# Mutating an antibody Fv against a Flavobacterium heavy-metal-associated domain-containing protein

Target sequence: MIEIFRTNISKTTDARNMVLSLMSLYPTGKITFDLEDCDKVLRVETLRLKPDAIISLMQASGFACEILS

Starting Fv: VH: QVQLQESGPGLVKPSETLSLTCTVSGGFSLSSRYGLGWIRQPPGKGLEWIGSISASGSTAYNPSLKSRVTISVDTSKNQFSLKMNSMTAADTAVYYCARFEYYVTSSSRLLVDPYIEYWGQGTLVTVSS VL: QSALTQPPSVSGAPGQRVAISCTGSSAYLGEDNFVHWYQQLPRTAPKLLIYGNSKRASGVPDRFSGSQSGTSASLVITGLQPEDEADYFCQSTDFSTDSVVFGTGTKVTVL

Backbone model:
């Protein structure tokens, strides 16, 4: 399963810290940030993806996160 | 420096449950953003990942073993454990606990994956009637 | 379990160069994958040698180097020394099964 999110993360250090936090949900999942994208895209690919858990973790860390439509 | 030490029985009867514990020392908290896990190696053979657990308790398991494996963490004791049900002779192996680090690219397109920075010494588990 | 394929053995005389291949499907050895390498000396636990395709772990001599291209990765040992006689394993992540995957292992013999 793949889900793509719009975010407001602009700094590499914030993105790095956030991917490390997301590995706590999906220790072997595929997690990608693209900071050159205008939507600062987060892409997650894993077998048992739960978008609300990802959104909640991003928001608890102080970042906007919504499914990109 | 981080050290990992496996403990548990070296002999398990067929059909019984293996229970191993890994104790972590050397100045890290199990609540950190490291991965923890178990790998095994049958004598004279290759390495097989059993599963991993995050500090938050989220797990990932080898699909071929998932039905009989449970990994858990006890943060109060700096320990994590492996339980493997229904042991057979094919499960005879050296069992390693491990701490996974995450490689993250330094570019504006960030990718991440796990690798093993710290290995335990390993403990031989023999399954014998 | 899925495995990355490695030659069972390679050999070289002291001072020579040996290369160990690691090949697999694009699901775990493609453009979004990284390959890590472990050295296992006889009767010891594995230890990290190379991570992120090409970065050496702390204390690893620069005669060890790694690379990845396409669905293939390579570990190269130059200036082969007797203490390099060991088993070597590559490792990646199979994102189709959310699994850590090891190579089949290569025994390096120093002649």

The site on this Flavobacterium protein spans a helix (T12 to L25), a loop (P27 to G29) and a strand (K30 to D34), together with L35, E36, T46 and L47. CDR-H3 lies along the helix and strand, CDR-H2 meets the helix's end, and the light chain reaches the loop and its neighbours.

Antibody residues are labelled heavy or light and numbered sequentially along each chain; unlabelled residues belong to the target. Each candidate is compared with its parent, the best design so far. All structures and binding effects here are computed, not measured.

## Candidate 1: heavy S to T at position 56, V to R at 104, R to N at 109; light D to V at 98

Adding these mutations is predicted to make binding far weaker. No reliable pose emerges, so the cause is uncertain. In the parent, light D98 in CDR-L3 hydrogen-bonds to T46 and the L47 backbone, which a valine side chain cannot do. Arginine at heavy 104 would also put positive charge beside R16.

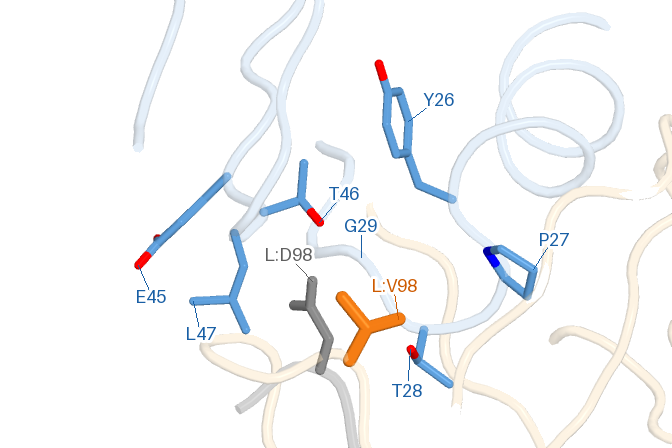
Light D (gray) to V (orange) at position 98, overlaid on the parent's pose, with target T28, T46 and L47 in blue. Throughout, dashed lines are the polar contacts of just the one model drawn; the text counts only contacts that most of the models share.

## Candidate 2: heavy S to Q at position 54

This variant's predicted affinity is lower than the parent's. Heavy S54, in CDR-H2, hydrogen-bonds to the S24 backbone. Glutamine lies against M23, S24 and P27 but loses that bond, while heavy Y102 gains one to the P27 backbone. The short serine probably fits the helix's end better.

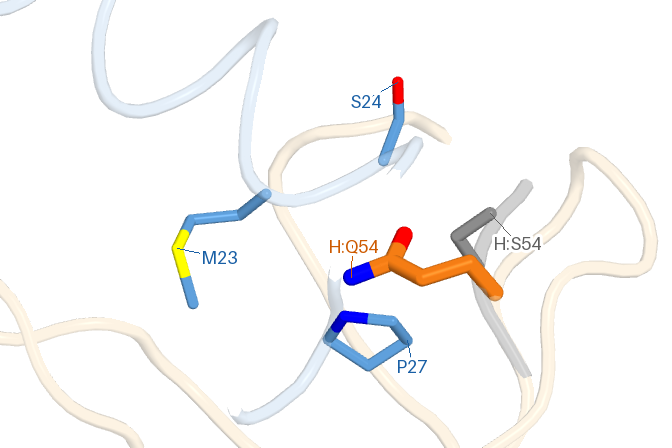
Heavy S to Q at position 54, with target M23, S24 and P27.

## Candidate 3: heavy S to N at position 106

The asparagine variant is expected to bind about as well as the parent. This CDR-H3 serine has no steady target contact, and asparagine only grazes R16, so the interface changes little. The parent stays.

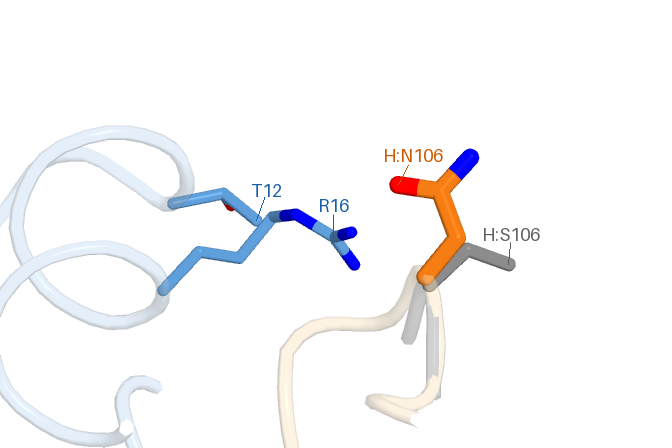
Heavy S to N at position 106, with target T12 and R16.

## Candidate 4: heavy L to V at position 110

With valine in place, the Fv is predicted to outbind the parent. This CDR-H3 residue keeps its backbone hydrogen bond with F33 and its packing against A15 and R16, but trades packing against F33 and L35 for V19. The shorter, beta-branched side chain may sit better against the helix while favouring a strand-like backbone. This candidate becomes the parent.

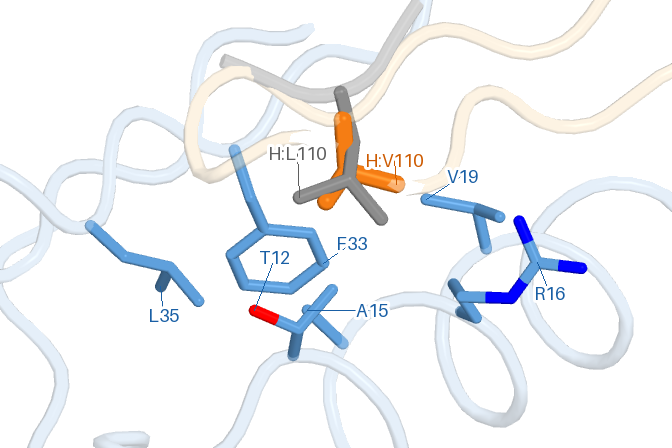
Heavy L to V at position 110, with target A15, R16, V19, F33 and L35.

## Candidate 5: heavy S to T at position 58, V to L at 104, V to M at 110, P to F at 114

Adding this set should, by prediction, weaken binding greatly. The complex cannot be modelled with confidence. In the parent, heavy S58 bonds to the S24 backbone, both valines rest on the helix, and heavy P114 skims M23 and P27. Every replacement is larger, so crowding is plausible, though no single mutation can be blamed.

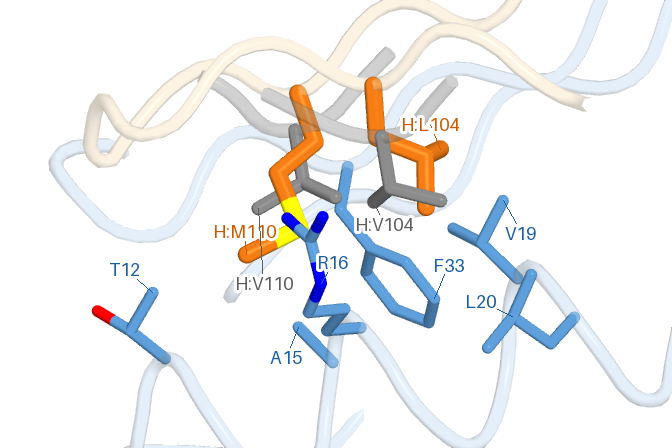
Heavy V to M at position 110 and V to L at 104, with target R16, V19 and L20.

## Candidate 6: heavy L to P at position 111

Computed affinity falls far below the parent's. Heavy L111 rests against T32, whereas the proline variant has no dependable pose. Proline restricts the backbone and lacks an amide hydrogen, so it may distort CDR-H3 just where heavy V110 pairs with the target strand.

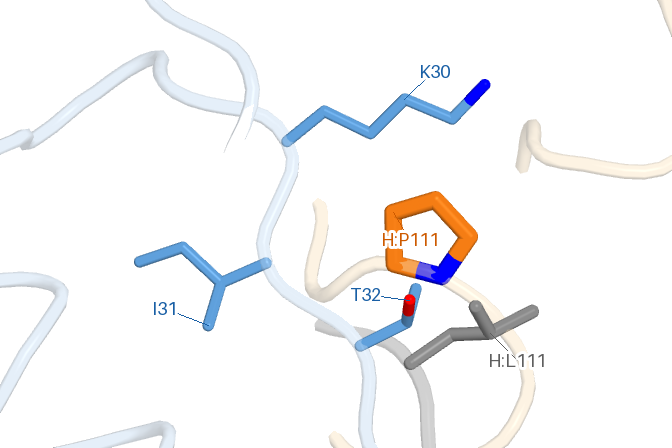
Heavy L to P at position 111, with target K30, I31 and T32.

## Candidate 7: heavy T to A at position 105

The alanine variant is predicted to bind far worse. The backbone of heavy T105 hydrogen-bonds to R16, which alanine hardly reaches. Other CDR-H3 contacts shift: heavy S108 loses its bond to E36, heavy R109 moves from T32 to D34, and heavy S106 gains a bond to R16. Threonine may therefore help shape the loop.

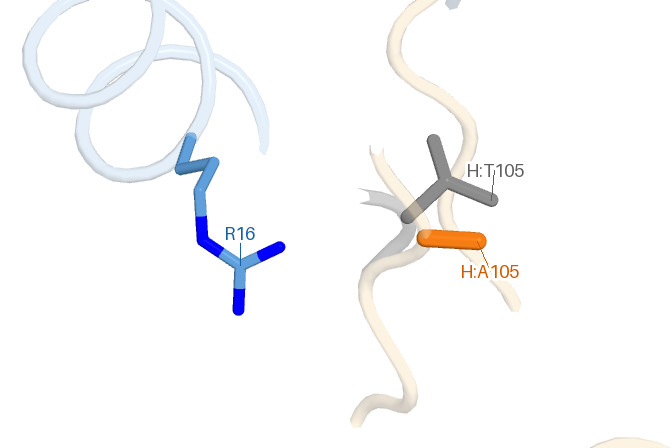
Heavy T to A at position 105, with target R16.

## Candidate 8: light F to H at position 95

With histidine in place, the Fv appears to match the parent's predicted binding. Light F95, in CDR-L3, covers G29 and K30. The smaller, more polar ring keeps the K30 contact, which may be enough. The mutation is not kept.

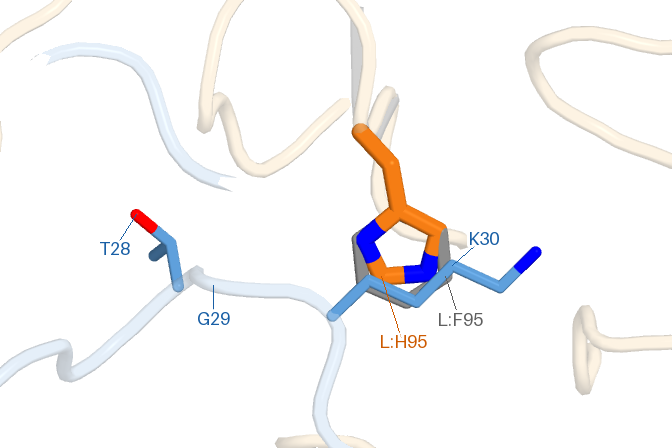
Light F to H at position 95, with target T28, G29 and K30.

## Candidate 9: heavy G to Q at position 35, S to Q at 106, L to K at 111; light V to Q at 100

Adding these mutations is expected to make binding tighter. Heavy Q35, in CDR-H1, packs against P27 and hydrogen-bonds to its backbone, where glycine had no steady contact. Heavy Q106 turns a glancing contact with R16 into packing and a hydrogen bond. Heavy K111 rests on T32 as leucine did, and light 100 still only brushes T28.

CDR-H2 gains contacts with S24, L25 and P27, while heavy V104 loses its R16 bond and L20 packing, and heavy R109 leaves T32. The reach of the heavy-chain glutamines may explain the gain, but neither is tested alone. All four mutations enter the new parent.

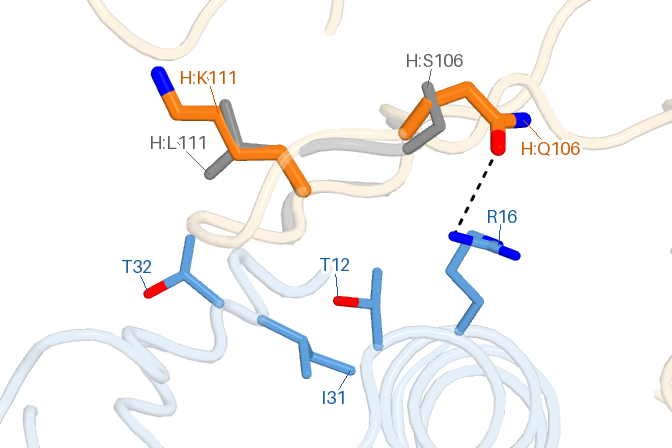
Heavy L to K at position 111 and S to Q at 106, with target R16 and T32.

## Candidate 10: heavy S to G at position 54, P to W at 114; light S to Y at 96, D to N at 98

Modelled affinity is far lower than the parent's. Heavy G54 loses the S24 bond, and heavy W114 gives up proline's packing against M23. Light N98 bonds to T28 but no longer to T46 or L47, while light Y96, like serine, makes only marginal contact. Heavy A60 and heavy V104 also lose packing. The missing hydrogen bonds plausibly contribute, but the effects cannot be separated.

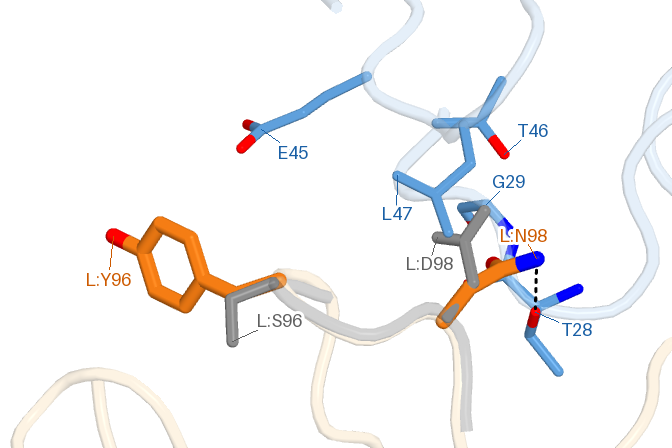
Light D to N at position 98 and S to Y at 96, with target T28, E45, T46 and L47.

## Candidate 11: light F to H at position 95

On the current parent, the histidine variant is predicted to bind about equally well. It gives up G29 packing, keeps K30, and hydrogen-bonds to the T28 and K30 backbones. Heavy S56 gains bonds to S24, and light T93 meets T28. The new bonds may merely repay the cost of stripping water from polar groups. Phenylalanine stays.

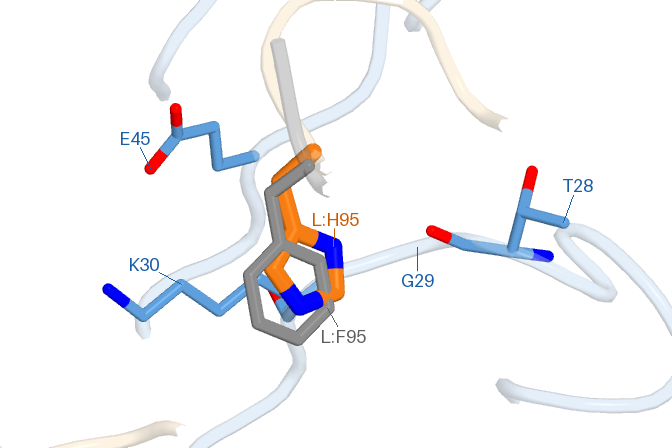
Light F to H at position 95, with target T28, G29, K30 and E45.

## Candidate 12: heavy T to W at position 105

With tryptophan in place, predicted binding falls far short of the parent's. Threonine only grazes R16 in this parent, and tryptophan finds no steady contact. Heavy S108 loses its E36 bond and heavy V110 its R16 packing, although heavy V104 gains L20 and heavy R109 gains D34. Such scattered changes suggest a rearranged CDR-H3.

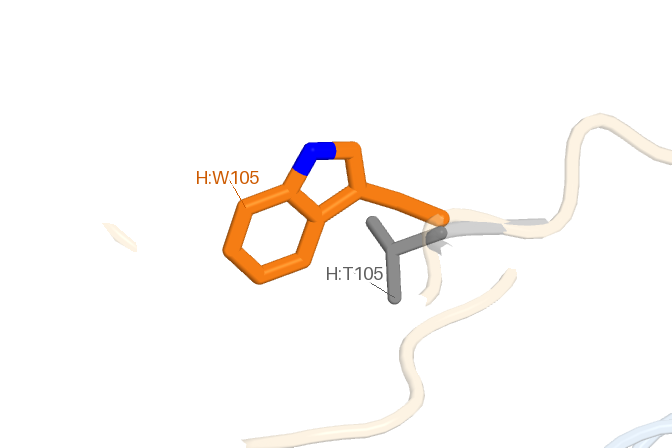
Heavy T to W at position 105, with no target residue close enough to draw.

## Candidate 13: light F to Y at position 95

Adding tyrosine should leave predicted binding about the same. The ring keeps its G29 and K30 contacts and extends to T28. The position seems to accept an extra hydroxyl without profiting from it, and the parent is unchanged.

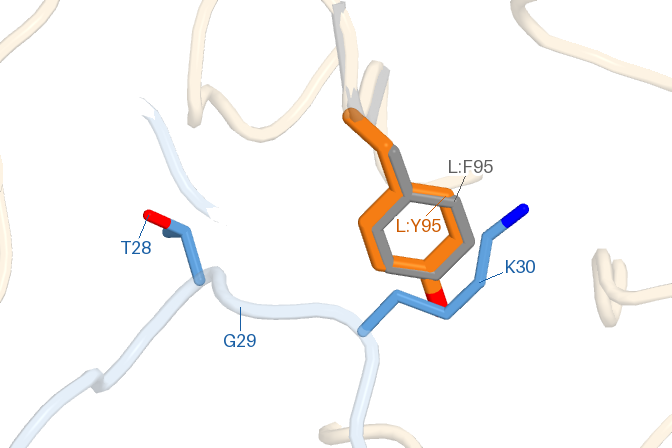
Light F to Y at position 95, with target T28, G29 and K30.

## Candidate 14: heavy Y to L at position 102, V to A at 104, S to D at 108; light D to E at 32

This variant's computed affinity is far lower. Its pose is unresolved, so only the parent offers clues. Shrinking heavy Y102 and heavy V104 could remove packing against the helix. Aspartate at heavy 108 could repel E36, serine's hydrogen-bond partner, and lengthening light D32 in CDR-L1 might disturb its salt bridge with K30.

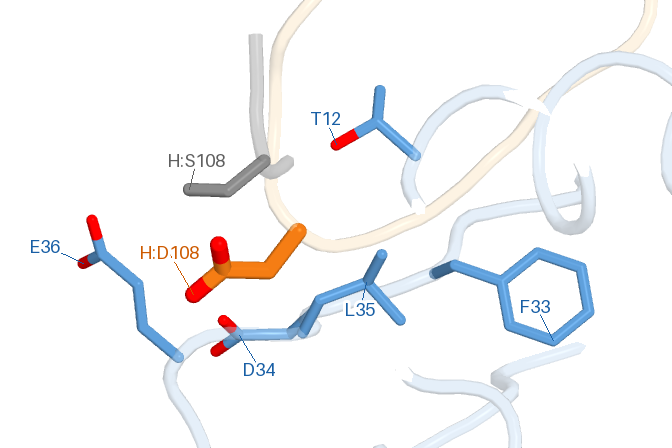
Heavy S to D at position 108, overlaid on the parent's pose, with target D34, L35 and E36.

## Candidate 15: heavy S to N at position 32

The asparagine variant is modelled to bind about as well as the parent. This CDR-H1 serine skims L20, S21 and S24, whereas asparagine packs against L20 and hydrogen-bonds to S21. The contacts do not explain why no gain follows, and serine is retained.

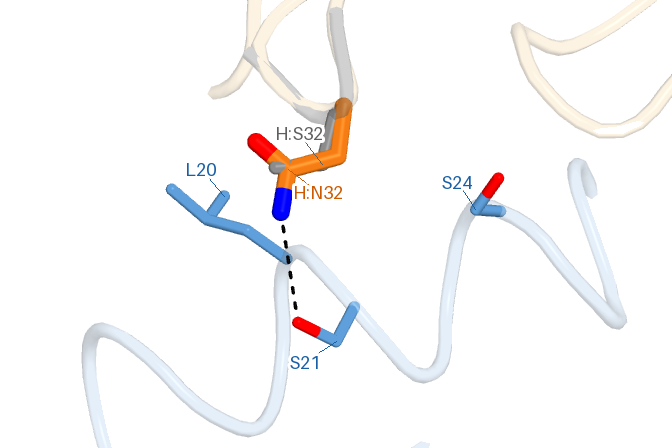
Heavy S to N at position 32, with target L20, S21 and S24.

## Candidate 16: heavy S to Q at position 56, Y to L at 102, S to Q at 107, V to Y at 112

With these mutations in place, the Fv is predicted to underperform the parent by a wide margin. It has no trustworthy pose. In the parent, heavy S56 bonds to S24, heavy S107 brushes T12, and heavy Y102 and heavy V112 together cover V19, L20 and M23. Redistributing bulk over that hydrophobic patch may spoil the fit, though the glutamines could also contribute.

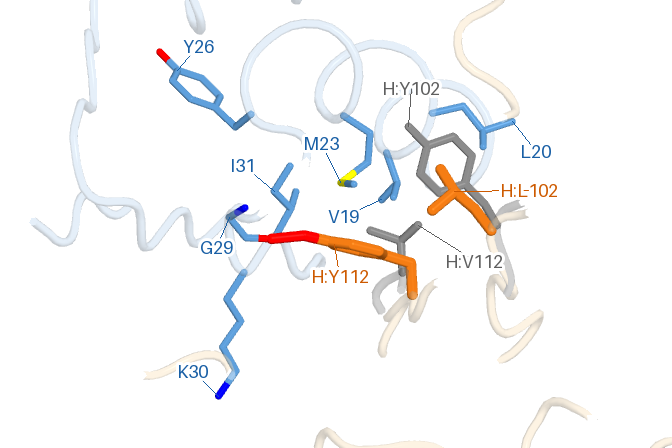
Heavy V to Y at position 112 and Y to L at 102, with target V19, L20 and M23.

## Candidate 17: heavy T to A at position 105

Adding alanine to the current parent is predicted to make binding far weaker. Both residues scarcely touch R16, so contacts do not explain the loss. A role for threonine in holding the loop's shape would fit both alanine candidates and the tryptophan one.

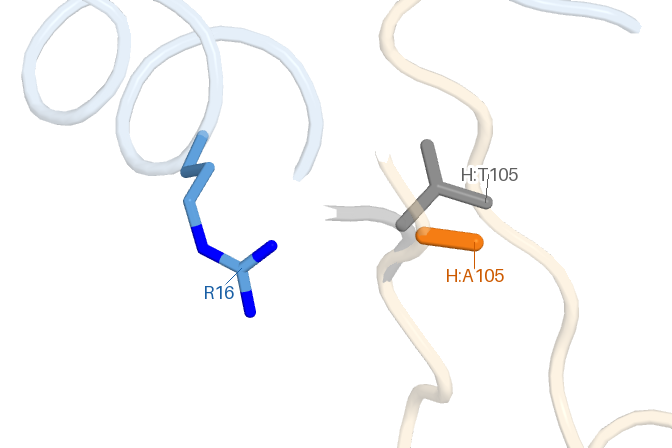
Heavy T to A at position 105, beside target R16.

## The final design and what this target wants

Candidate 9 is the overall best, with a confidently modelled interface and far better predicted binding than the start. It carries heavy G to Q at position 35, S to Q at 106, L to V at 110 and L to K at 111, plus light V to Q at 100.

Final Fv: VH: QVQLQESGPGLVKPSETLSLTCTVSGGFSLSSRYQLGWIRQPPGKGLEWIGSISASGSTAYNPSLKSRVTISVDTSKNQFSLKMNSMTAADTAVYYCARFEYYVTQSSRVKVDPYIEYWGQGTLVTVSS VL: QSALTQPPSVSGAPGQRVAISCTGSSAYLGEDNFVHWYQQLPRTAPKLLIYGNSKRASGVPDRFSGSQSGTSASLVITGLQPEDEADYFCQSTDFSTDSQVFGTGTKVTVL

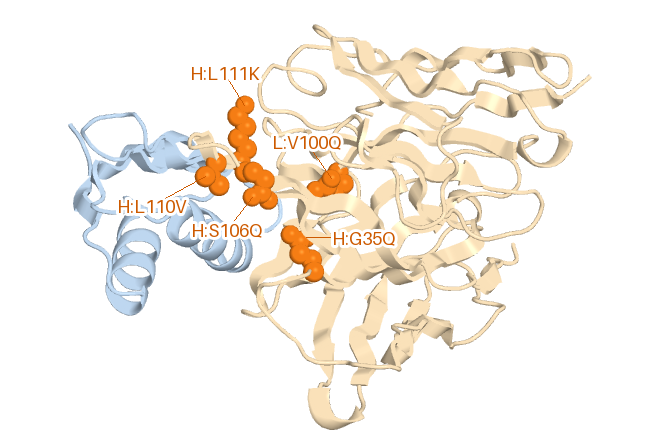
The final complex, with the target pale blue, the Fv pale orange and side chains that differ from the start as orange spheres.

The predictions favour a CDR-H3 that covers the helix with aromatic heavy Y102 and compact valines at heavy 104, 110 and 112, while the backbones of heavy S108 and heavy V110 pair with L35 and F33. Only valine at heavy 110 is shown to improve predicted binding on its own.

Around this core, they favour polar side chains of suitable length: serines at heavy 54, 56 and 58 for the helix's end, light D32 for K30, and light D98 for T46 and L47. Glutamines at heavy 35 and 106 reach P27 and R16. Most of these preferences rest on contacts and grouped mutations. Light 95 accepts phenylalanine, histidine or tyrosine about equally.

The predictions argue against replacing heavy T105 despite its scant contact, placing proline at heavy 111, or lengthening heavy S54 to glutamine. More tentatively, they discourage extra bulk against the helix and like charges beside R16 or E36.